The target is 5-formyltetrahydrofolate cyclo-ligase from Porphyromonas, or possibly one domain of it: MLSPEERDERSARACRSLYEKFLRDRQEQSVGLFMSMKNEVQTAALISILRAEGSRRLLVPRCDDGETIRFYPMGDISGYELSGYGIPEPTCPIEDEEVPELLVVPGVAFGRRDGSRVGHGVGYYDRYLAKHASELRLVVGLGLEFQIFDTVPTDPHDYPLEGLAWEDDTALCGPSR

The starting binder is a 75-residue miniprotein: MSREEKRKEYLEEALEKYEELIEENGDKEEIEEIKEEFEELKEEGADGFELLKVIKKLLKAIKKNPGAKELVKNL

The two are predicted to dock like this:
Amino acid sequence: MLSPEERDERSARACRSLYEKFLRDRQEQSVGLFMSMKNEVQTAALISILRAEGSRRLLVPRCDDGETIRFYPMGDISGYELSGYGIPEPTCPIEDEEVPELLVVPGVAFGRRDGSRVGHGVGYYDRYLAKHASELRLVVGLGLEFQIFDTVPTDPHDYPLEGLAWEDDTALCGPSR
Amino acid sequence: MSREEKRKEYLEEALEKYEELIEENGDKEEIEEIKEEFEELKEEGADGFELLKVIKKLLKAIKKNPGAKELVKNL
């Protein structure tokens, strides 16, 4: 288990590599970002980079019905506490939902050869990706090096990611959609 | 520590974490069988891919249990 300092330092490197490879020179106007749990790769550094850039809408997930997630403007929830089991959720009306052009996804493990992902739970991201495949322009997994494998076990309906980022490194995992 | 050793250590920690999340809400026999499979594969020197297959079994067990589902919806 990483110390909070080592976790944050490694997370910042992963966020920088994601930004430099998949965002800095691209034109996507909106970015979907997960709000990290204590023991996950921390998205805080990526949020900071994108806020300093100032040119893109930042979107965060909310589970409205116990089954699906939708993405909403980050707004007031940025910097809110991420303690224990709770993750801050946006309070804006459902009409403010957007599908991000670039989506950053979490996972337990990622396969760098094919963009496969082993998710954390009940399939929120798997269902989102399947539903919005034609709208999403780029889906990138963010993790730490020890979450990156050559291949991971897959299921028939898994969405292959287009890219991965981890400390100081990235992978392009499949054809552009 | 090698990259492979770090990955195996991470998967071991992940197994323990998910087991704790469903311990009171899951099927104890199923969870124990999954733990035994993981330990056997580890002793046999299985790679991360094989260990991840076992982690996926545990994640599917979490998914089947309504109480456990609530605990992991944000993971």

The site is largely made of loops. The binder's first helix lies against target Val108 and the stretch from Glu145 to Phe149, its third covers Val118 and Thr151 to Asp155, and its fourth reaches Glu67, Val122 and Tyr124. All structures here are computed, and every effect on binding is judged from those models rather than measured.

The first design is Y10Q/K56Y. Binder Tyr10 rests against target Val108, Phe146 and Gln147 and hydrogen-bonds to the Val108 backbone, while binder Lys56 lies across Val118 and Pro153, bonds to the Pro153 backbone and pairs with Asp155. After these changes, the binder is predicted to bind much more loosely. Tyr56 finds hydrogen bonds to target Thr154 and Asp155, but the salt bridge is gone, Gln10 keeps only Phe146, and other first-helix contacts fall away. Either change could be responsible.

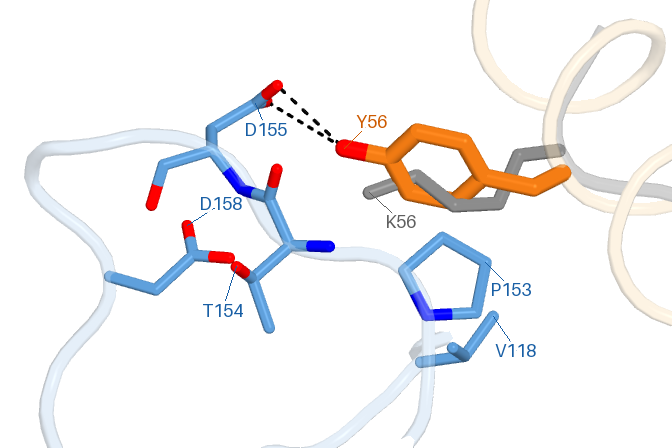
K56Y near target Val118, Pro153, Thr154 and Asp155, with the old side chain gray, the new one orange and target residues blue. Dashes in these pictures mark polar contacts in a single prediction; some don't hold up in repeat predictions, and the text doesn't count them.

Returning to the start, we have K60H/L75V. Binder Lys60 forms a salt bridge with target Asp155, and the terminal Leu75 touches target Met37 and His120. Predicted binding is preserved. His60 only grazes Asp155, and Val75 trades His120 for Tyr85, so neither original side chain seems essential. With no gain, the start remains the working design.

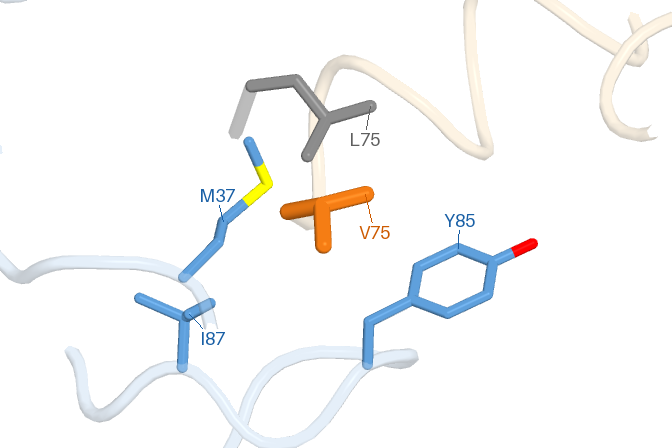
L75V near target Met37, Tyr85 and Ile87, with the old binder laid onto the new pose.

K56H/K69F replaces two binder lysines, which pair with target Asp155 and Glu67 respectively. Expected affinity stands level with that of the working design. The binder settles a little differently, and Phe69 hardly reaches target Val122, but His56 still covers Val118 and Pro153 and hydrogen-bonds to Asp155. A neutral polar contact can apparently stand in for that salt bridge.

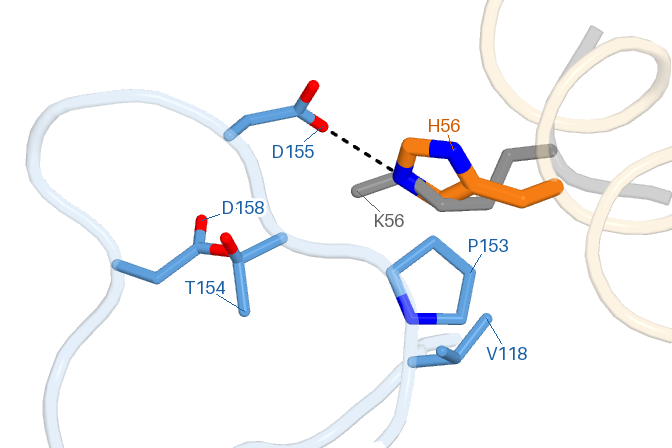
K56H among target Val118, Pro153, Thr154 and Asp155.

In E13Q/K73Y, the binder gives up Glu13, which touches target Met1 and bonds to its backbone, and Lys73, which leans on target Tyr124. The binder is expected to bind as before. Gln13 loses the hydrogen bond, while in a shifted pose Tyr73 spreads over target Cys63, Tyr85, Ile87 and Tyr124. The extra contact brings no net benefit, for reasons the model leaves unclear.

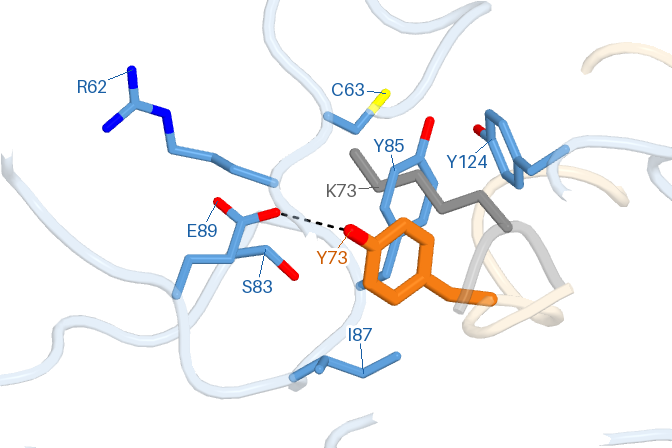
K73Y with target Cys63, Tyr85, Ile87 and Tyr124.

Next comes R7F/L52V. Binder Arg7 lies along target Phe146 and Phe149 and hydrogen-bonds to the Ile148 backbone, and binder Leu52 sits among Ala109, Phe149, Val152 and Pro153. Modelled binding is severely impaired. Phe7, unable to make the side-chain hydrogen bond, turns toward target Val108 and Ala109. The binder moves, Val52 is left with only glancing contacts, and binder Tyr10 loses its backbone bond. The rigid ring may be displacing the binder, though the smaller valine could contribute.

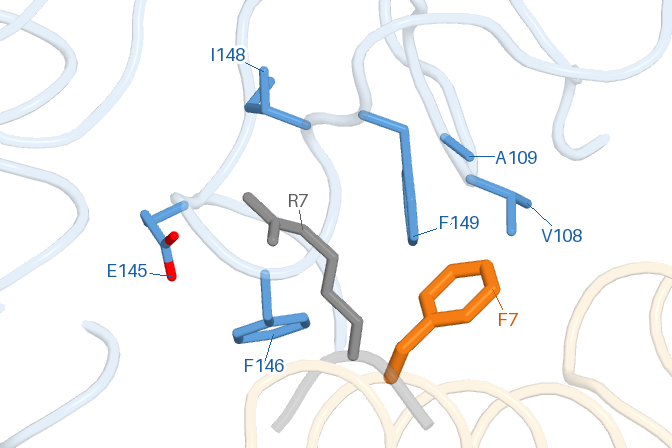
R7F beside target Val108, Ala109, Phe146, Ile148 and Phe149.

L52N/K63M changes the same enclosed leucine along with binder Lys63, which just brushes target Gly121 and Val122. Predicted affinity falls far below that of the working design. No reliable complex emerges, so there are no new contacts to read. I suspect the asparagine, since an amide in a hydrophobic pocket gives up water with little to bond to in return.

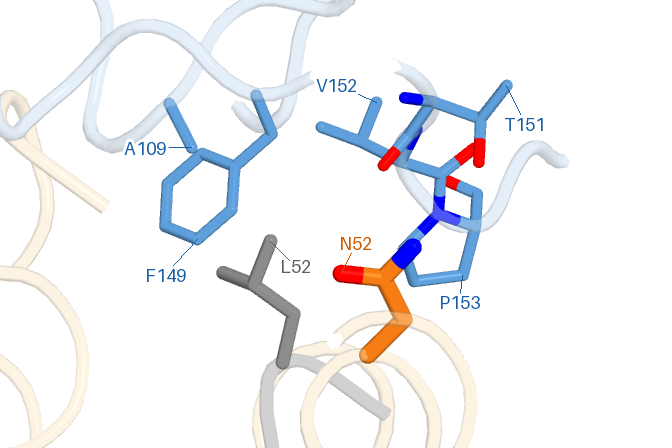
L52N laid onto the earlier design's pose, near target Ala109, Phe149, Val152 and Pro153.

K56E/N74S reverses the charge of the binder lysine that pairs with target Asp155, and replaces Asn74, which skims target Met37 and Ile87. The binder is predicted to bind far more weakly. It shifts, with Ser74 meeting target Tyr85 and Glu56 keeping Pro153 but losing Val118. The new carboxylate sits close to Asp155, and repulsion between them is the most plausible cause.

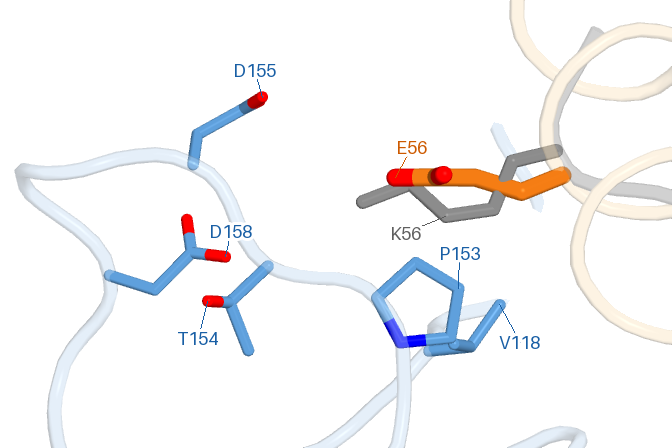
K56E near target Val118, Pro153 and Asp155.

Y10F/N74D removes the hydroxyl from binder Tyr10, the hydrogen-bond partner of the target's Val108 backbone, and puts a charge on the lightly engaged Asn74. Computed binding is badly impaired, and the binder cannot be placed with confidence. Phenylalanine retains the ring, so the hydroxyl may matter a good deal, although Asp74 cannot be excluded.

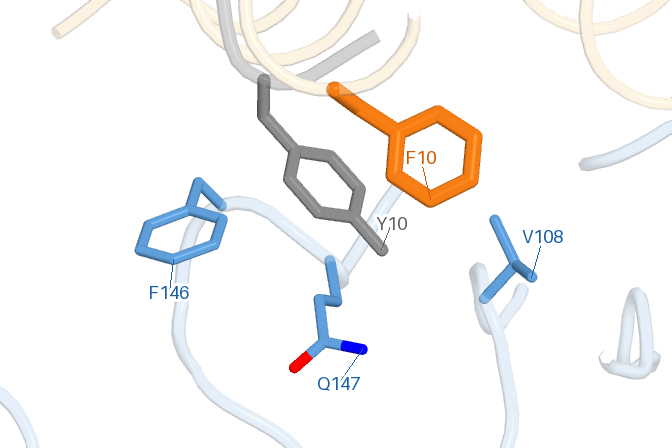
Y10F laid onto the earlier design's pose, beside target Val108, Phe146 and Gln147.

Y10L/K69F again replaces the binder tyrosine bonded to target Val108, this time with the lysine paired to Glu67. Expected affinity stands well below that of the working design. In an altered pose, Phe69 meets target Tyr124, and Leu10 keeps Phe146 and Gln147 but loses Val108. Binder Leu11, Glu13 and Tyr18 also lose contacts. Since K69F was tolerated earlier, the evidence points to Tyr10, whose reach and hydroxyl probably hold the first helix in register.

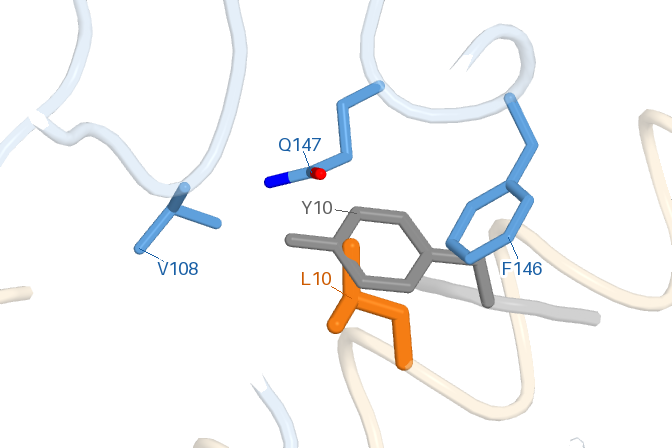
Y10L with target Val108, Phe146 and Gln147.

L52N/K56Y alters the two binder residues that flank target Pro153, the leucine in the hydrophobic pocket and the lysine reaching Asp155. The binder is expected to bind much less tightly, and the prediction yields no dependable arrangement. Both designs with Asn52 end this way, consistent with a pocket that disfavors polar groups, though Tyr56 has also appeared only in much weaker predictions.

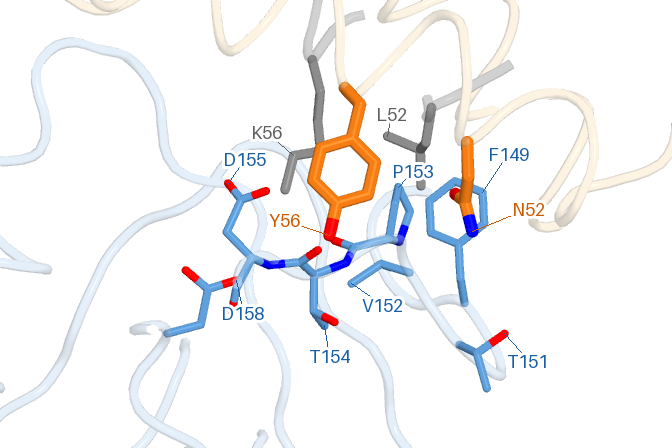
L52N/K56Y laid onto the earlier design's pose, around target Phe149, Val152, Pro153 and Asp155.

R7Q/L52V revisits the binder arginine bonded to the target's Ile148 backbone and the leucine beside Phe149. Predicted binding is improved, and this becomes the working design. Gln7 keeps the hydrogen bond and both phenylalanine contacts. Val52 holds all of leucine's partners and adds target Val118, while binder Arg3 gains a bond to the Ile148 backbone and Lys56 loses its bond to Pro153. Valine evidently can fit, which makes Phe7 the likely culprit in R7F/L52V. Glutamine may suit its place by offering arginine's hydrogen bond on a shorter, uncharged side chain.

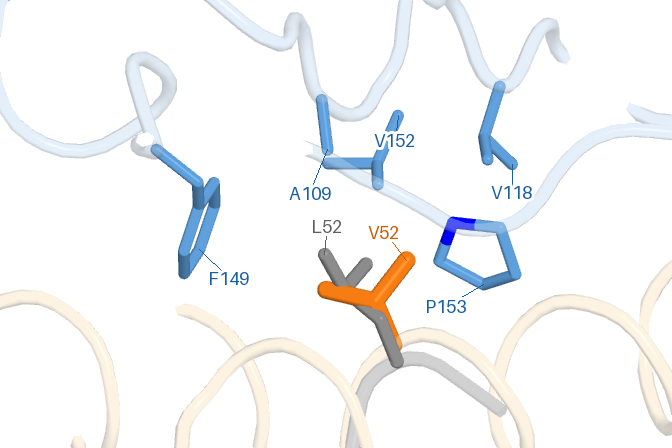
L52V among target Ala109, Val118, Phe149, Val152 and Pro153.

On that background comes R3K/Q7M. Binder Arg3 pairs with target Glu145, and both it and Gln7 bond to the Ile148 backbone. Modelled affinity stands below that of the working design. Lys3 keeps both of arginine's interactions, whereas Met7 retains the phenylalanine contacts without the hydrogen bond. Binder Tyr10 also loses its bonds to target Val108 and Gln147. A hydrogen-bond donor at position 7 thus seems to help seat this helix.

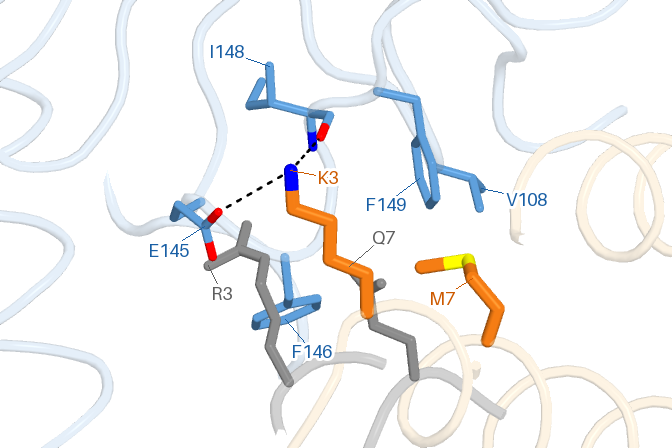
R3K/Q7M near target Glu145, Phe146, Ile148 and Phe149, with the old binder laid onto the new pose.

L58M/V72M changes binder Leu58, which has no consistent contact with the target, and Val72, which touches target Val122. The binder is predicted to bind more tightly, and both methionines are carried forward. Met72 reaches target His120 as well as Val122, although binder Tyr18 loses its contacts. A longer, flexible side chain plausibly covers this loop better. Met58 remains outside the interface, but an indirect contribution is possible.

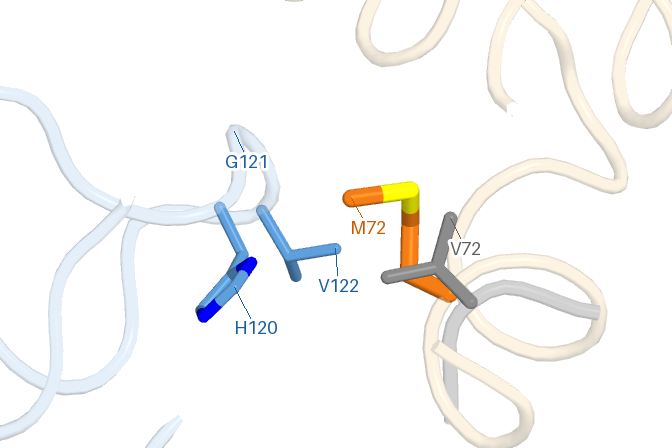
V72M against target His120, Gly121 and Val122.

K56E/L59E introduces acids in place of binder Lys56, still paired with target Asp155, and Leu59, which rests on target His120. Computed binding is sharply impaired. Glu59 bonds to the target's Gly119 backbone but lies near Asp126, and Glu56 again faces Asp155. The binder is displaced, and its Gln7 and Tyr10 lose their bonds to Ile148 and Val108. This acidic part of the target appears to repel added negative charge.

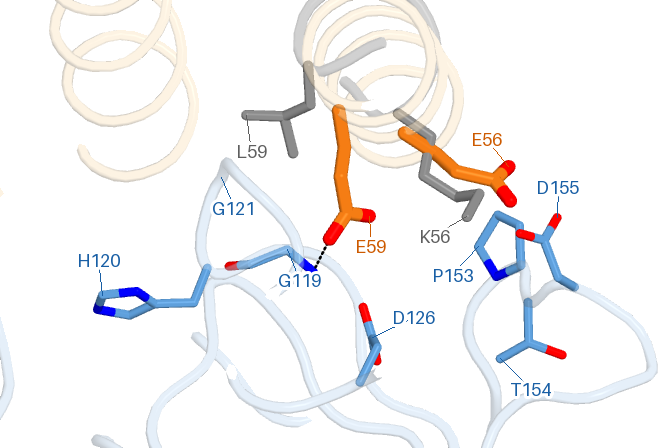
K56E/L59E near target Gly119, His120, Asp126, Pro153 and Asp155.

In R3L/A68P, binder Arg3 starts out touching target Glu145 and bonding to Ile148, with the like-charged Arg112 nearby, while binder Ala68 scarcely meets Val122. Predicted affinity is level with that of the working design, which stays unchanged. Leu3 lies against target Glu145 and Phe146, and Pro68 makes no lasting contact. Relief of repulsion may offset the lost hydrogen bond. Binder Lys69 also loses its salt bridge, and Met72 trades target His120 for Tyr85, without evident net cost.

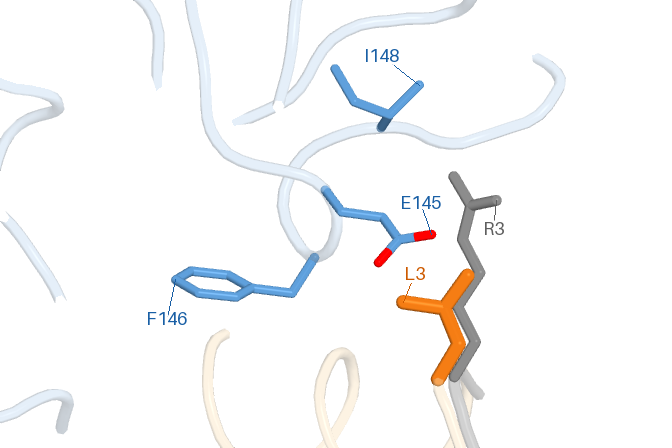
R3L beside target Glu145, Phe146 and Ile148.

I22L/V52L changes binder Ile22, which stays clear of the target, and restores leucine where Val52 fills the pocket between target Val118 and Phe149. The binder is expected to bind as before, and neither change is kept. Leu22 also makes no contact, Leu52 touches the same pocket residues except Val118, and binder Lys60 loses its salt bridge. Valine and leucine look interchangeable here, suggesting that the earlier gain owes more to Gln7.

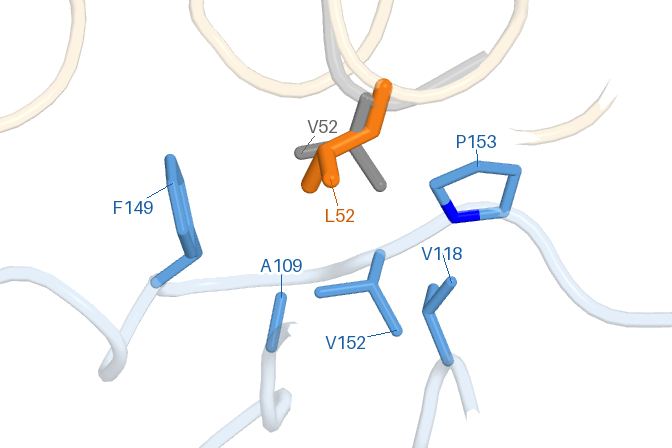
V52L among target Ala109, Val118, Phe149, Val152 and Pro153.

Q7Y/V52F places aromatic rings at binder Gln7, now bonded to the target's Phe146 and Ile148 backbones, and at Val52 in its pocket. Expected binding is greatly impaired, with no trustworthy model of the complex. Both positions border target Phe149, so crowding is a reasonable guess, but the two effects cannot be separated.

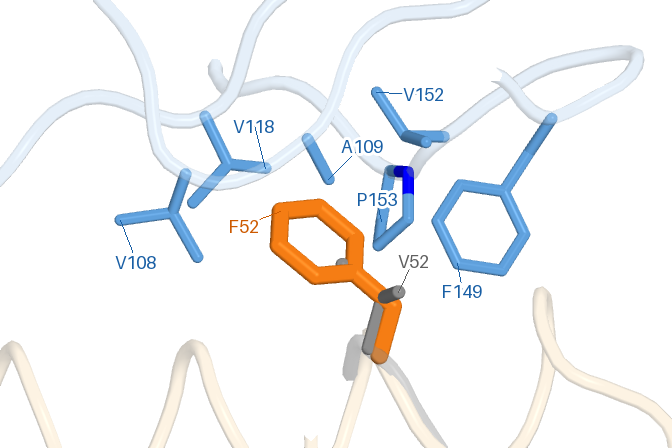
V52F laid onto the earlier design's pose, near target Ala109, Val118, Phe149, Val152 and Pro153.

The best design overall carries R7Q/L52V/L58M/V72M, has a confidently modelled interface and is predicted to bind more tightly than the start: MSREEKQKEYLEEALEKYEELIEENGDKEEIEEIKEEFEELKEEGADGFELVKVIKKMLKAIKKNPGAKELMKNL

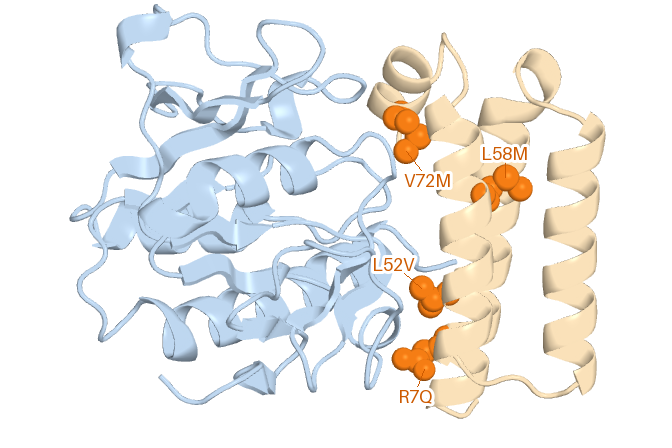
The final complex, with the target pale blue, the binder pale orange and side chains that differ from the start as orange spheres.

For this target, the predictions favor a first helix that combines packing with hydrogen bonds to exposed backbone. That means tyrosine at binder position 10, reaching target Val108, and a slender donor such as glutamine at position 7, lying over Phe146 and Phe149 and bonding to Ile148. On the third helix, they favor valine or leucine at 52 for the pocket around target Ala109, Phe149, Val152 and Pro153, and lysine or histidine at 56 facing Asp155. Methionine at 72, over target His120 and Val122, is also favored, though its gain came together with Met58.

Binder positions 3, 13, 60, 69, 73 and 75 appear more forgiving. The changes to avoid, as far as paired substitutions can show, are replacing Tyr10, putting a ring or a purely nonpolar side chain at 7, making 52 polar or aromatic, and bringing acids near target Asp155 and Asp126.